# Mutating a nanobody against an HTH araC/xylS-type protein

The target is an HTH araC/xylS-type domain-containing protein from Roseobacteraceae.

Target sequence: MHRRIDVAELAALAGLSESWLTRAFKQSLGTTPQRWLTQLRVEAAMGLMTDTPMGLAEIAAAVGFADQAHLTRAFRAAQGETPGAWRKARTRVIASNHGSLVQERP

Starting nanobody, numbered sequentially along the chain: QVQLVEYGGGSVQAGGYLRLSCVASGSIYLFPILGWYRQAPGKERELVASIRTLGGTNYADSVKGRFTISRDNAKNTVYLQMNSLKPEDTAVYYCAAARITRDFSIYWGQGTQVTVSS

The two are predicted to dock like this:
Amino acid sequence: MHRRIDVAELAALAGLSESWLTRAFKQSLGTTPQRWLTQLRVEAAMGLMTDTPMGLAEIAAAVGFADQAHLTRAFRAAQGETPGAWRKARTRVIASNHGSLVQERP
Amino acid sequence: QVQLVEYGGGSVQAGGYLRLSCVASGSIYLFPILGWYRQAPGKERELVASIRTLGGTNYADSVKGRFTISRDNAKNTVYLQMNSLKPEDTAVYYCAAARITRDFSIYWGQGTQVTVSS
Repeated sequence: MHRRIDVAELAALAGLSESWLTRAFKQSLGTTPQRWLTQLRVEAAMGLMTDTPMGLAEIAAAVGFADQAHLTRAFRAAQGETPGAWRKARTRVIASNHGSLVQERP
Repeated sequence: QVQLVEYGGGSVQAGGYLRLSCVASGSIYLFPILGWYRQAPGKERELVASIRTLGGTNYADSVKGRFTISRDNAKNTVYLQMNSLKPEDTAVYYCAAARITRDFSIYWGQGTQVTVSS
């Protein structure tokens, strides 16, 4: 079973205080509900890129971006490089760390 | 739709331990936040623990140091290790998964009973 929730309920599940949601969003910490949600989507995308073979367009839809272009802009703003470049660098590191070629992922 | 199934509930004496599992019917990477809630009879459902995709965790004050949430992405499973159990931990425990597509949704399992006797 499931139900819709608002951003406050989502933040509570993430362990953010109601006080943080009410006050910090306003001004002092420089973050907004929309900016926080974008960061959470980028984090989810990073997990999918690292641990699954999902393509970037599929990932964008799965984590709530409008399209791959939207994911790319948000990801670059957060991480400093495109999702493709970020993923490619991580793939080489993973293969290197195993001491032999990665069997699956390529 | 996503199904969540909890395992590992049961009866245990105070001071004991249990490990709960929650298996999802699809990839848990689709849920940026996974967690456990509990509800004792006549009380509100309360958050026990949550875990984010990159590993950040949060715990209710009443369980800090005793409970540990973790995830096994390959098995699409989230765990709750419950140590040093107390009678006040007696509740139905629910696995929860939050999705943040265009709408925000929370998905629940059917729950598993945990009973801690003195």

All structures and outcomes here come from prediction, and real binding may differ.

## I33L + F104D

Could I33L + F104D loosen the grip of the parent, our best design so far?

Result: Yes, the predicted grip loosens.

In the parent, binder I33 in CDR1 rests against target L10, L13 and A14. Binder F104 in CDR3 lies against target I5, D6, V7 and L37, with a backbone hydrogen bond to I5. The mutant cannot be placed reliably. A charge in this oily patch is a plausible cause, though either mutation could contribute.

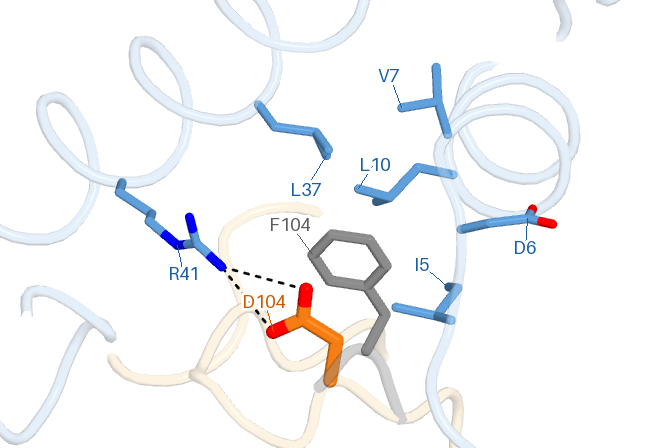
F104D near target I5, V7 and L37, with the old side chain gray, the new one orange and target residues blue. These views use one predicted model apiece and draw its polar contacts as dashes; the text follows the consensus of the predictions, so the two can differ.

## P32A + F104A

Can the P32A + F104A mutant out-bind the parent?

Result: No, it is predicted to fall short.

Binder P32 in CDR1 normally touches target L40 and A44. Again, no dependable pose emerges. Alanine at 104 adds no charge but removes the ring, so lost hydrophobic packing may be enough, although P32A clouds that reading.

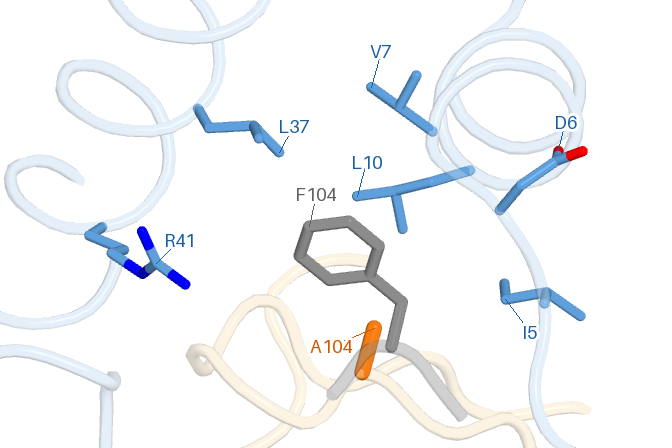
F104A, laid onto the parent's pose, near target I5, V7 and L37.

## I33V + T53W

Imagine a binder that differs from the parent only by I33V + T53W. How would its affinity compare?

Result: Its predicted affinity is lower.

Valine shortens the side chain facing target L10, L13 and A14. Tryptophan puts a double ring where binder T53, in CDR2, meets the small target A44. A gap or crowding could each do harm, and the uncertain pose cannot tell us which matters.

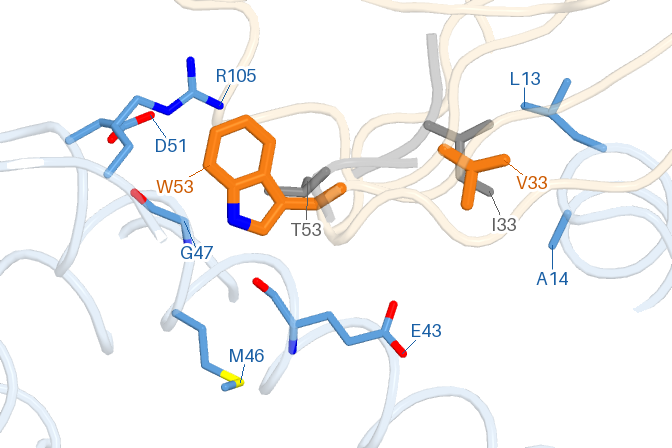
I33V + T53W with target L13, A14, E43, M46 and G47.

## S50R + Y107W

Would S50R + Y107W leave the binder holding the target any differently?

Result: Yes, it is expected to bind more weakly.

Binder S50 in CDR2 touches target L13 and hydrogen-bonds to its backbone, while binder Y107 in CDR3 leans on target H2. Arginine may be too long for serine's niche, but with paired mutations and no trustworthy pose, that remains a guess. The starting design is still the parent.

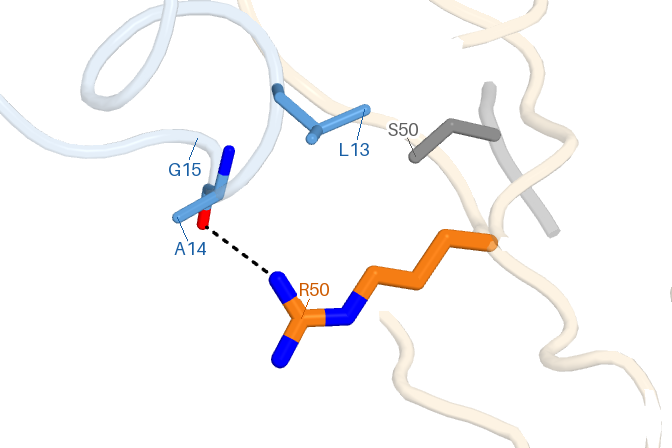
S50R beside target L13, A14 and G15.

## Y29A

Could Y29A cost the binder some of its grip?

Result: No, the predicted grip tightens, and this mutant becomes the parent.

Binder Y29 in CDR1 covers target G47, L48, D51 and T52 and hydrogen-bonds to D51. Alanine keeps only L48. However, binder framework residue N73 now bonds to D51, and binder T53 reaches target E43. Removing the ring may let its neighbors settle closer, so a residue with many contacts need not be an asset.

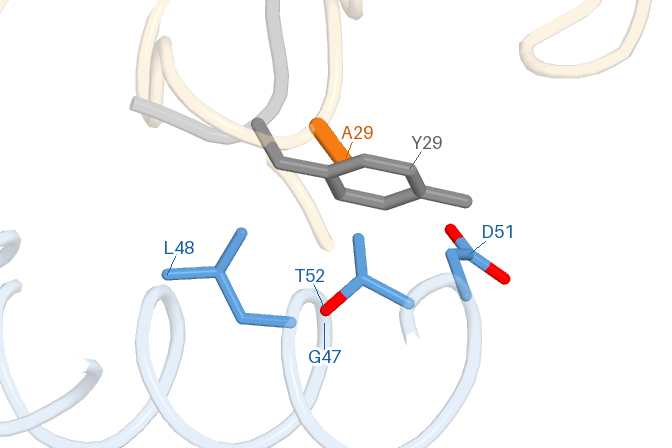
Y29A with target G47, L48, D51 and T52.

## R52M

Can the R52M mutant out-bind the parent?

Result: No, its predicted binding falls short.

Binder R52 in CDR2 only grazes target L40 and E43 in this parent, and methionine just brushes those two and A14. Such light contacts explain little. Arginine does form a salt bridge with E43 in the starting design, so the lost positive charge may be the cost.

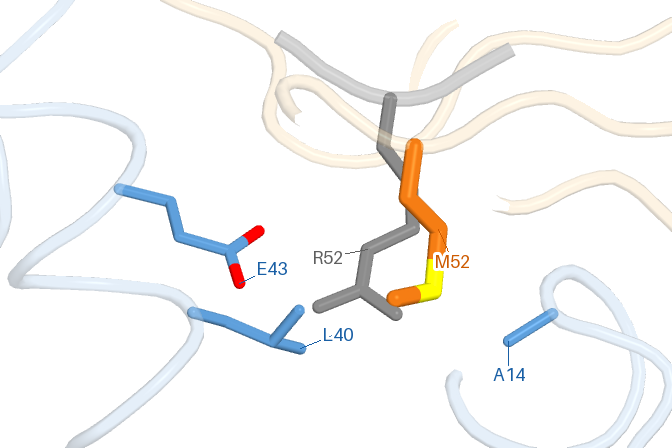
R52M near target A14, L40 and E43.

## I106L

Imagine the parent with only I106L added. How would its affinity compare?

Result: The predicted affinity is higher, so I106L is carried forward alongside Y29A.

Either side chain at this CDR3 position rests on target I5, while the backbone pairs with target R3. The gains lie elsewhere: binder T53 meets target G47, and binder W108 meets target H2. Leucine branches farther from the backbone and may seat the strand better, though its own contacts reveal no advantage.

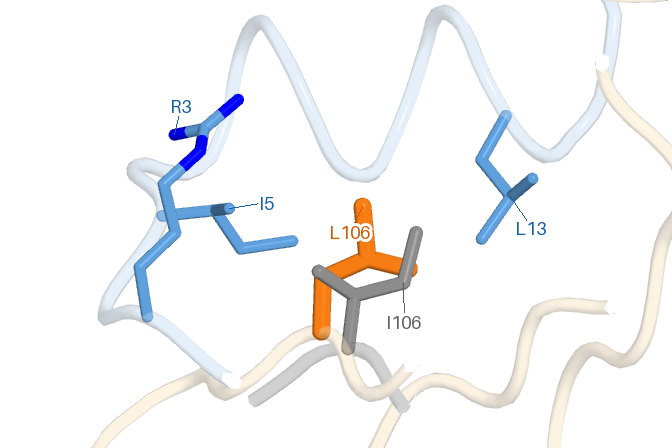
I106L with target R3, I5 and L13.

## S50D + R52K

Would S50D + R52K change how the binder holds the target?

Result: Yes, it is predicted to bind far more weakly.

In the parent, binder S50 bonds to the backbone of target L13, and binder R52 forms a salt bridge with target E43. The mutant has no reliable pose. Lysine keeps the charge with less reach, while aspartate brings a negative charge against the end of a helix. Aspartate looks the harsher change, but neither is isolated.

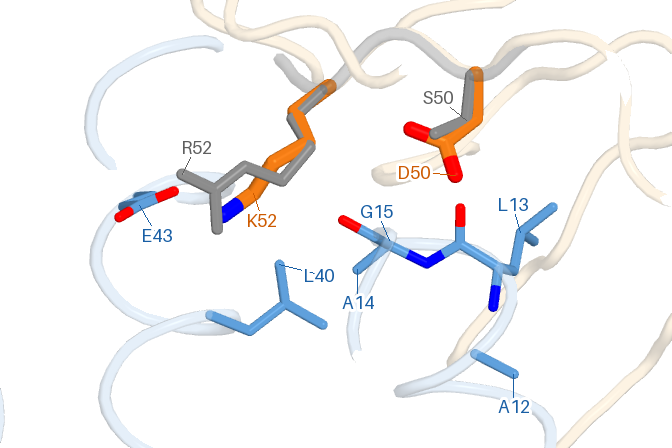
S50D + R52K, laid onto the parent's pose, near target L13, A14 and E43.

## L30F + N58G

Could L30F + N58G weaken the binder's grip?

Result: No, the predicted grip stays about the same, and the parent is kept.

At binder position 30 in CDR1, phenylalanine retains leucine's contacts with target L48 and M54 and adds A62. Glycine at 58 in CDR2 gives up target G15, and binder T53 loses target G47. Gains and losses may cancel, or none may matter much.

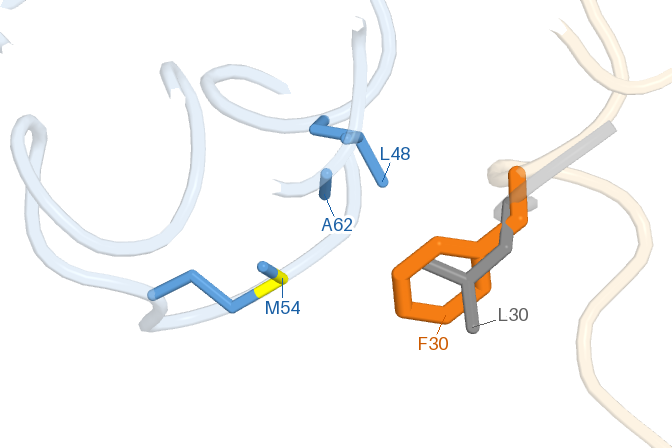
L30F with target L48, M54 and A62.

## I100W

Can the I100W mutant out-bind the parent?

Result: No, it is predicted to fall far short.

Binder I100 in CDR3 nestles among target L10, L40, R41 and V63, with a hydrogen bond from its backbone to R41. With tryptophan, the model finds no convincing placement. Both residues are hydrophobic, so the likely problem is size: this pocket between helices seems too tight for a double ring.

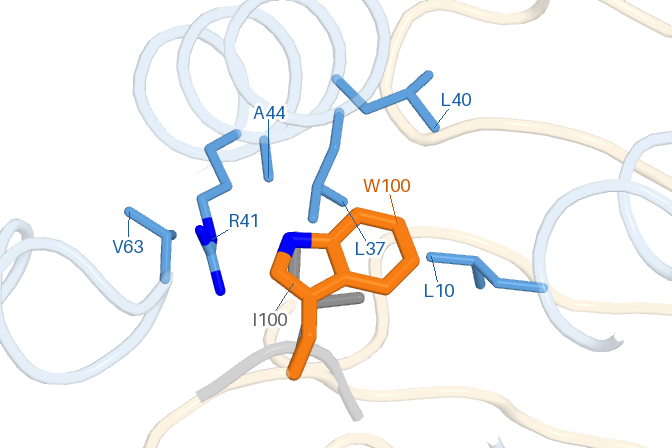
I100W among target L10, L40, R41 and V63.

## T53S

Imagine a version of the parent carrying T53S. How would its affinity compare?

Result: Its computed affinity is higher, and T53S joins the parent.

Binder T53 touches target A44 and G47, whereas serine shifts to E43. Binder A29 and N73 gain packing against target L48 and D51 respectively, while binder L30 loses target M54. Dropping a methyl group may ease the fit against this helix, though the contacts show a trade more than a clear gain.

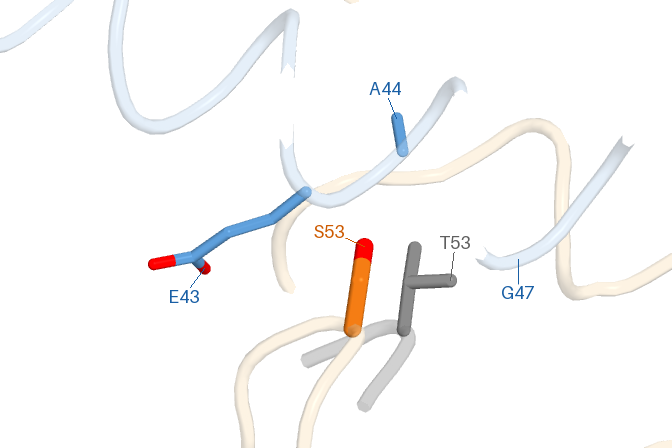
T53S beside target E43, A44 and G47.

## P32A + I100L

Would P32A + I100L make any difference to binding?

Result: No, predicted binding is essentially unchanged, so neither mutation is adopted here.

Alanine at binder position 32 only skims target L40 and A44, where proline rests on A44. Leucine at 100 keeps target L10, L40 and R41, adds V63, and uses its backbone to bond to R41 and G64. Meanwhile binder T101 loses its bond to R41, and binder A29 leaves target L48. The pocket appears to accept another aliphatic residue of the same size.

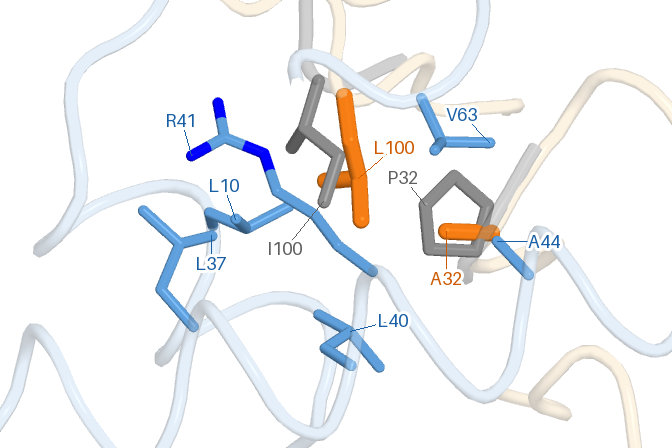
P32A + I100L with target L10, L40, R41, A44 and V63.

## S50Q

Could S50Q cost the binder some of its grip?

Result: Yes, the predicted grip loosens greatly.

Glutamine trades serine's hydrogen bond to the target L13 backbone for one to A14, which it also touches. But binder I33 and L47 both lose target L13, and binder A29 loses target L48. The longer side chain probably props the surfaces apart, and a replacement hydrogen bond does not make up for that.

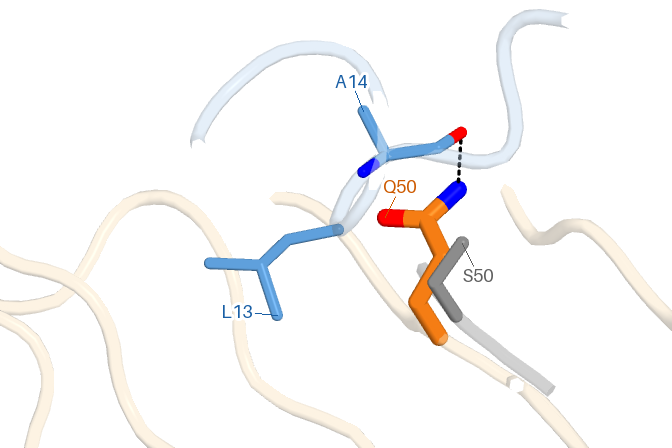
S50Q next to target L13 and A14.

## S50Y

Can the S50Y mutant out-bind the parent?

Result: No, it falls far short in the prediction.

Tyrosine has a hydroxyl, like serine, yet it loses the bond to target L13 and makes no stable target contact. Binder N58 also loses target A14. Arginine, aspartate, glutamine and tyrosine differ widely in chemistry, but all are larger than serine, which suggests that space is the constraint.

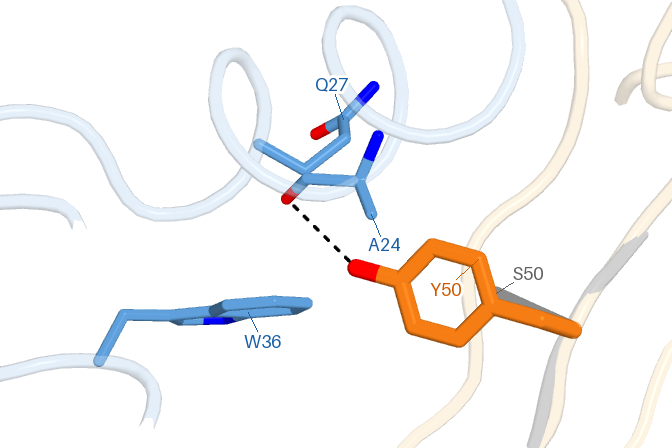
S50Y with target A24, Q27 and W36, the parent laid onto the mutant's pose.

## T101G

Imagine changing the parent only by T101G. How would the affinity compare?

Result: The predicted affinity is comparable, and the parent stays.

Binder T101 in CDR3 bonds to target R41 through its backbone, which glycine can do too. Binder R45 comes near the similarly charged target R3, with no evident net cost. The threonine side chain seems dispensable in this parent.

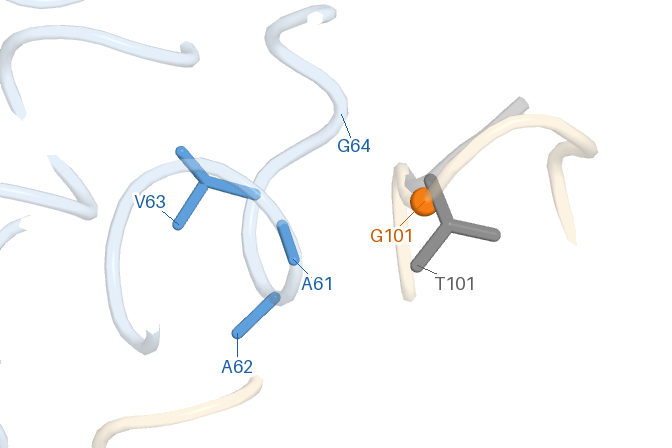
T101G near target A61, A62, V63 and G64.

## P32A + N58Y

Would P32A + N58Y leave the binder holding the target any differently?

Result: Yes, it is expected to bind more strongly, and both mutations are carried forward.

Binder position 32 switches from target A44 to L40. Tyrosine at 58 lies on target G15, where asparagine touches both A14 and G15; glycine's exposed backbone may suit a flat ring. Binder L30 regains target M54, I100 bonds to target R41, and T101 reaches target A62, while binder A29 and S53 lose target L48 and E43 respectively. Neither mutation is tested alone, so the credit belongs to the pair.

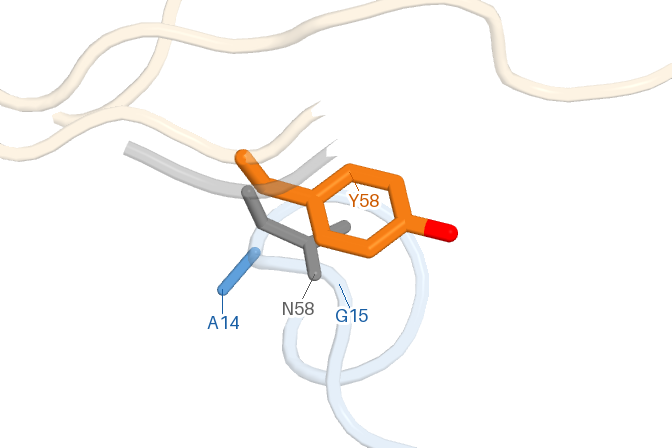
N58Y beside target A14 and G15.

## S53H + Y107L

Could S53H + Y107L loosen the binder's hold?

Result: Yes, the modelled hold weakens.

Binder S53 hardly meets target E43 and A44, whereas histidine presses on A44 and G47. Leucine at 107 keeps tyrosine's contact with target H2. Binder R52 and I100 gain packing on target E43 and V63 respectively, but binder L30 loses target L48. Bulk at 53 may shift the neighboring loop, echoing the T53W mutant, although the lost tyrosine could also be responsible.

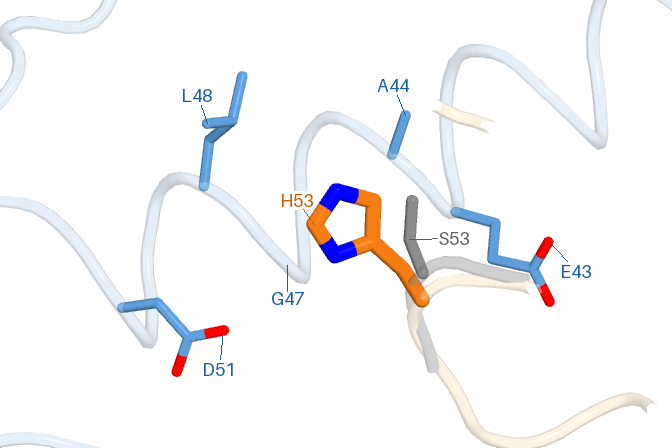
S53H with target E43, A44, G47, L48 and D51.

## I33L + T101Y

Can the I33L + T101Y mutant out-bind the parent?

Result: No, it is predicted to fall short.

Leucine at binder position 33 keeps isoleucine's partners, target L10, L13, A14 and L40. Tyrosine at 101 adds target A61 to A62, and binder I100 gains target V63. Yet the backbones of both 100 and 101 lose their bonds to target R41. The ring may pull CDR3 out of position, though a poorer fit at 33 cannot be excluded.

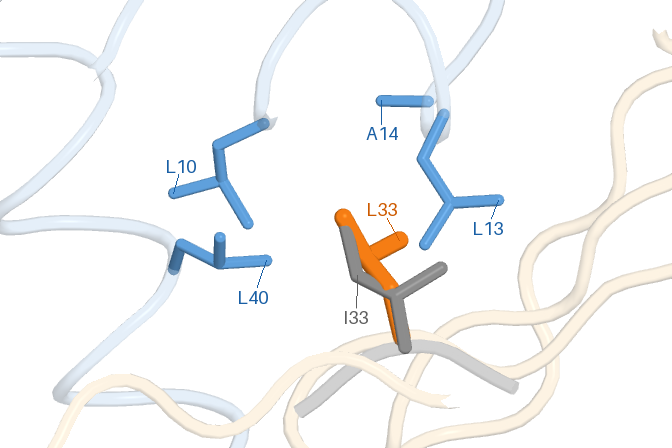
I33L among target L10, L13, A14 and L40.

## F104W

Imagine the parent with F104W as its only change. How would its affinity compare?

Result: The predicted affinity is far lower, and the parent stands.

Tryptophan keeps the backbone bond to target I5 and the packing on I5, D6, V7 and L37, but loses L10. Binder Y58 gains target A14. These small shifts hardly explain so large a drop. Perhaps the wider ring cannot sink as deeply as phenylalanine.

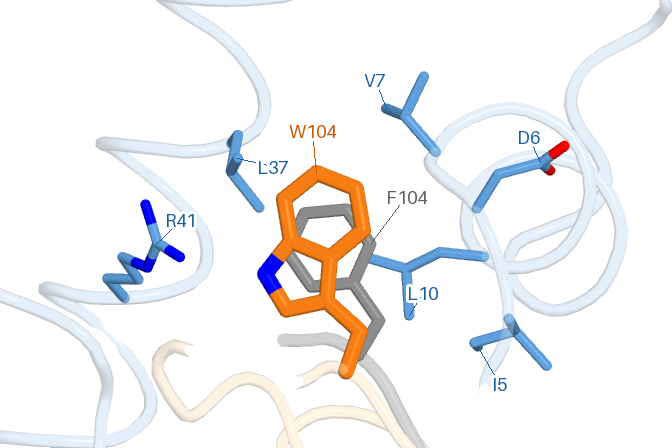
F104W with target I5, D6, V7, L10 and L37.

## What this target wants from a binder

The best design carries Y29A + P32A + T53S + N58Y + I106L. Its interface is confidently modelled, and it is predicted to bind far better than the start.

Final sequence: QVQLVEYGGGSVQAGGYLRLSCVASGSIALFAILGWYRQAPGKERELVASIRSLGGTYYADSVKGRFTISRDNAKNTVYLQMNSLKPEDTAVYYCAAARITRDFSLYWGQGTQVTVSS

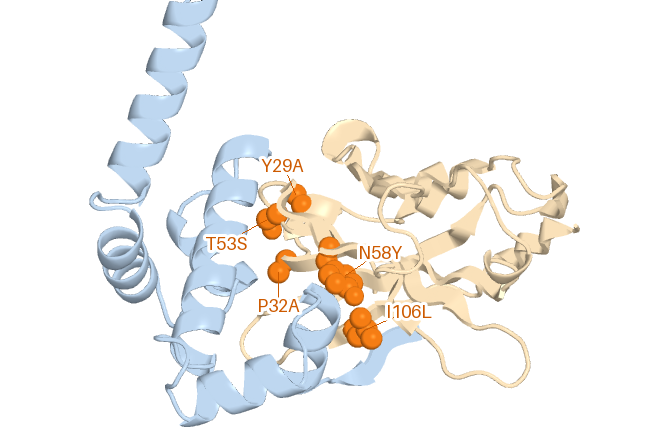
The final complex, with the target pale blue, the binder pale orange and side chains that differ from the start as orange spheres.

The predictions favor closely fitted hydrophobic side chains on the target patch around L10, L13, L37 and L40. That means phenylalanine at binder position 104, isoleucine or perhaps leucine at 100, and isoleucine at 33, although 33 is only tested in pairs. Binder framework residues Y37 and L47 help cover target L13.

They also favor preserving backbone hydrogen bonds. Binder F104, L106 and W108 run along target I5, R3 and M1, with leucine preferred over isoleucine at 106, and binder 100 and 101 hold target R41. Binder S50 supplies a small hydrogen bond donor for the target L13 backbone. Salt bridges join binder R52 to target E43 and binder D103 to target R4, though D103 is untested.

Along the target helix from E43 to D51, the predictions prefer small binder residues: alanine at 29 and serine at 53. Alanine at 32 and tyrosine at 58 are favored together.

They argue against anything larger than serine at 50, tryptophan at 100 or 104, and methionine in place of R52. Less certainly, they disfavor removing the ring at 104 or adding one at 53 or 101. On this target, predicted binding follows fit more than the sheer amount of contact.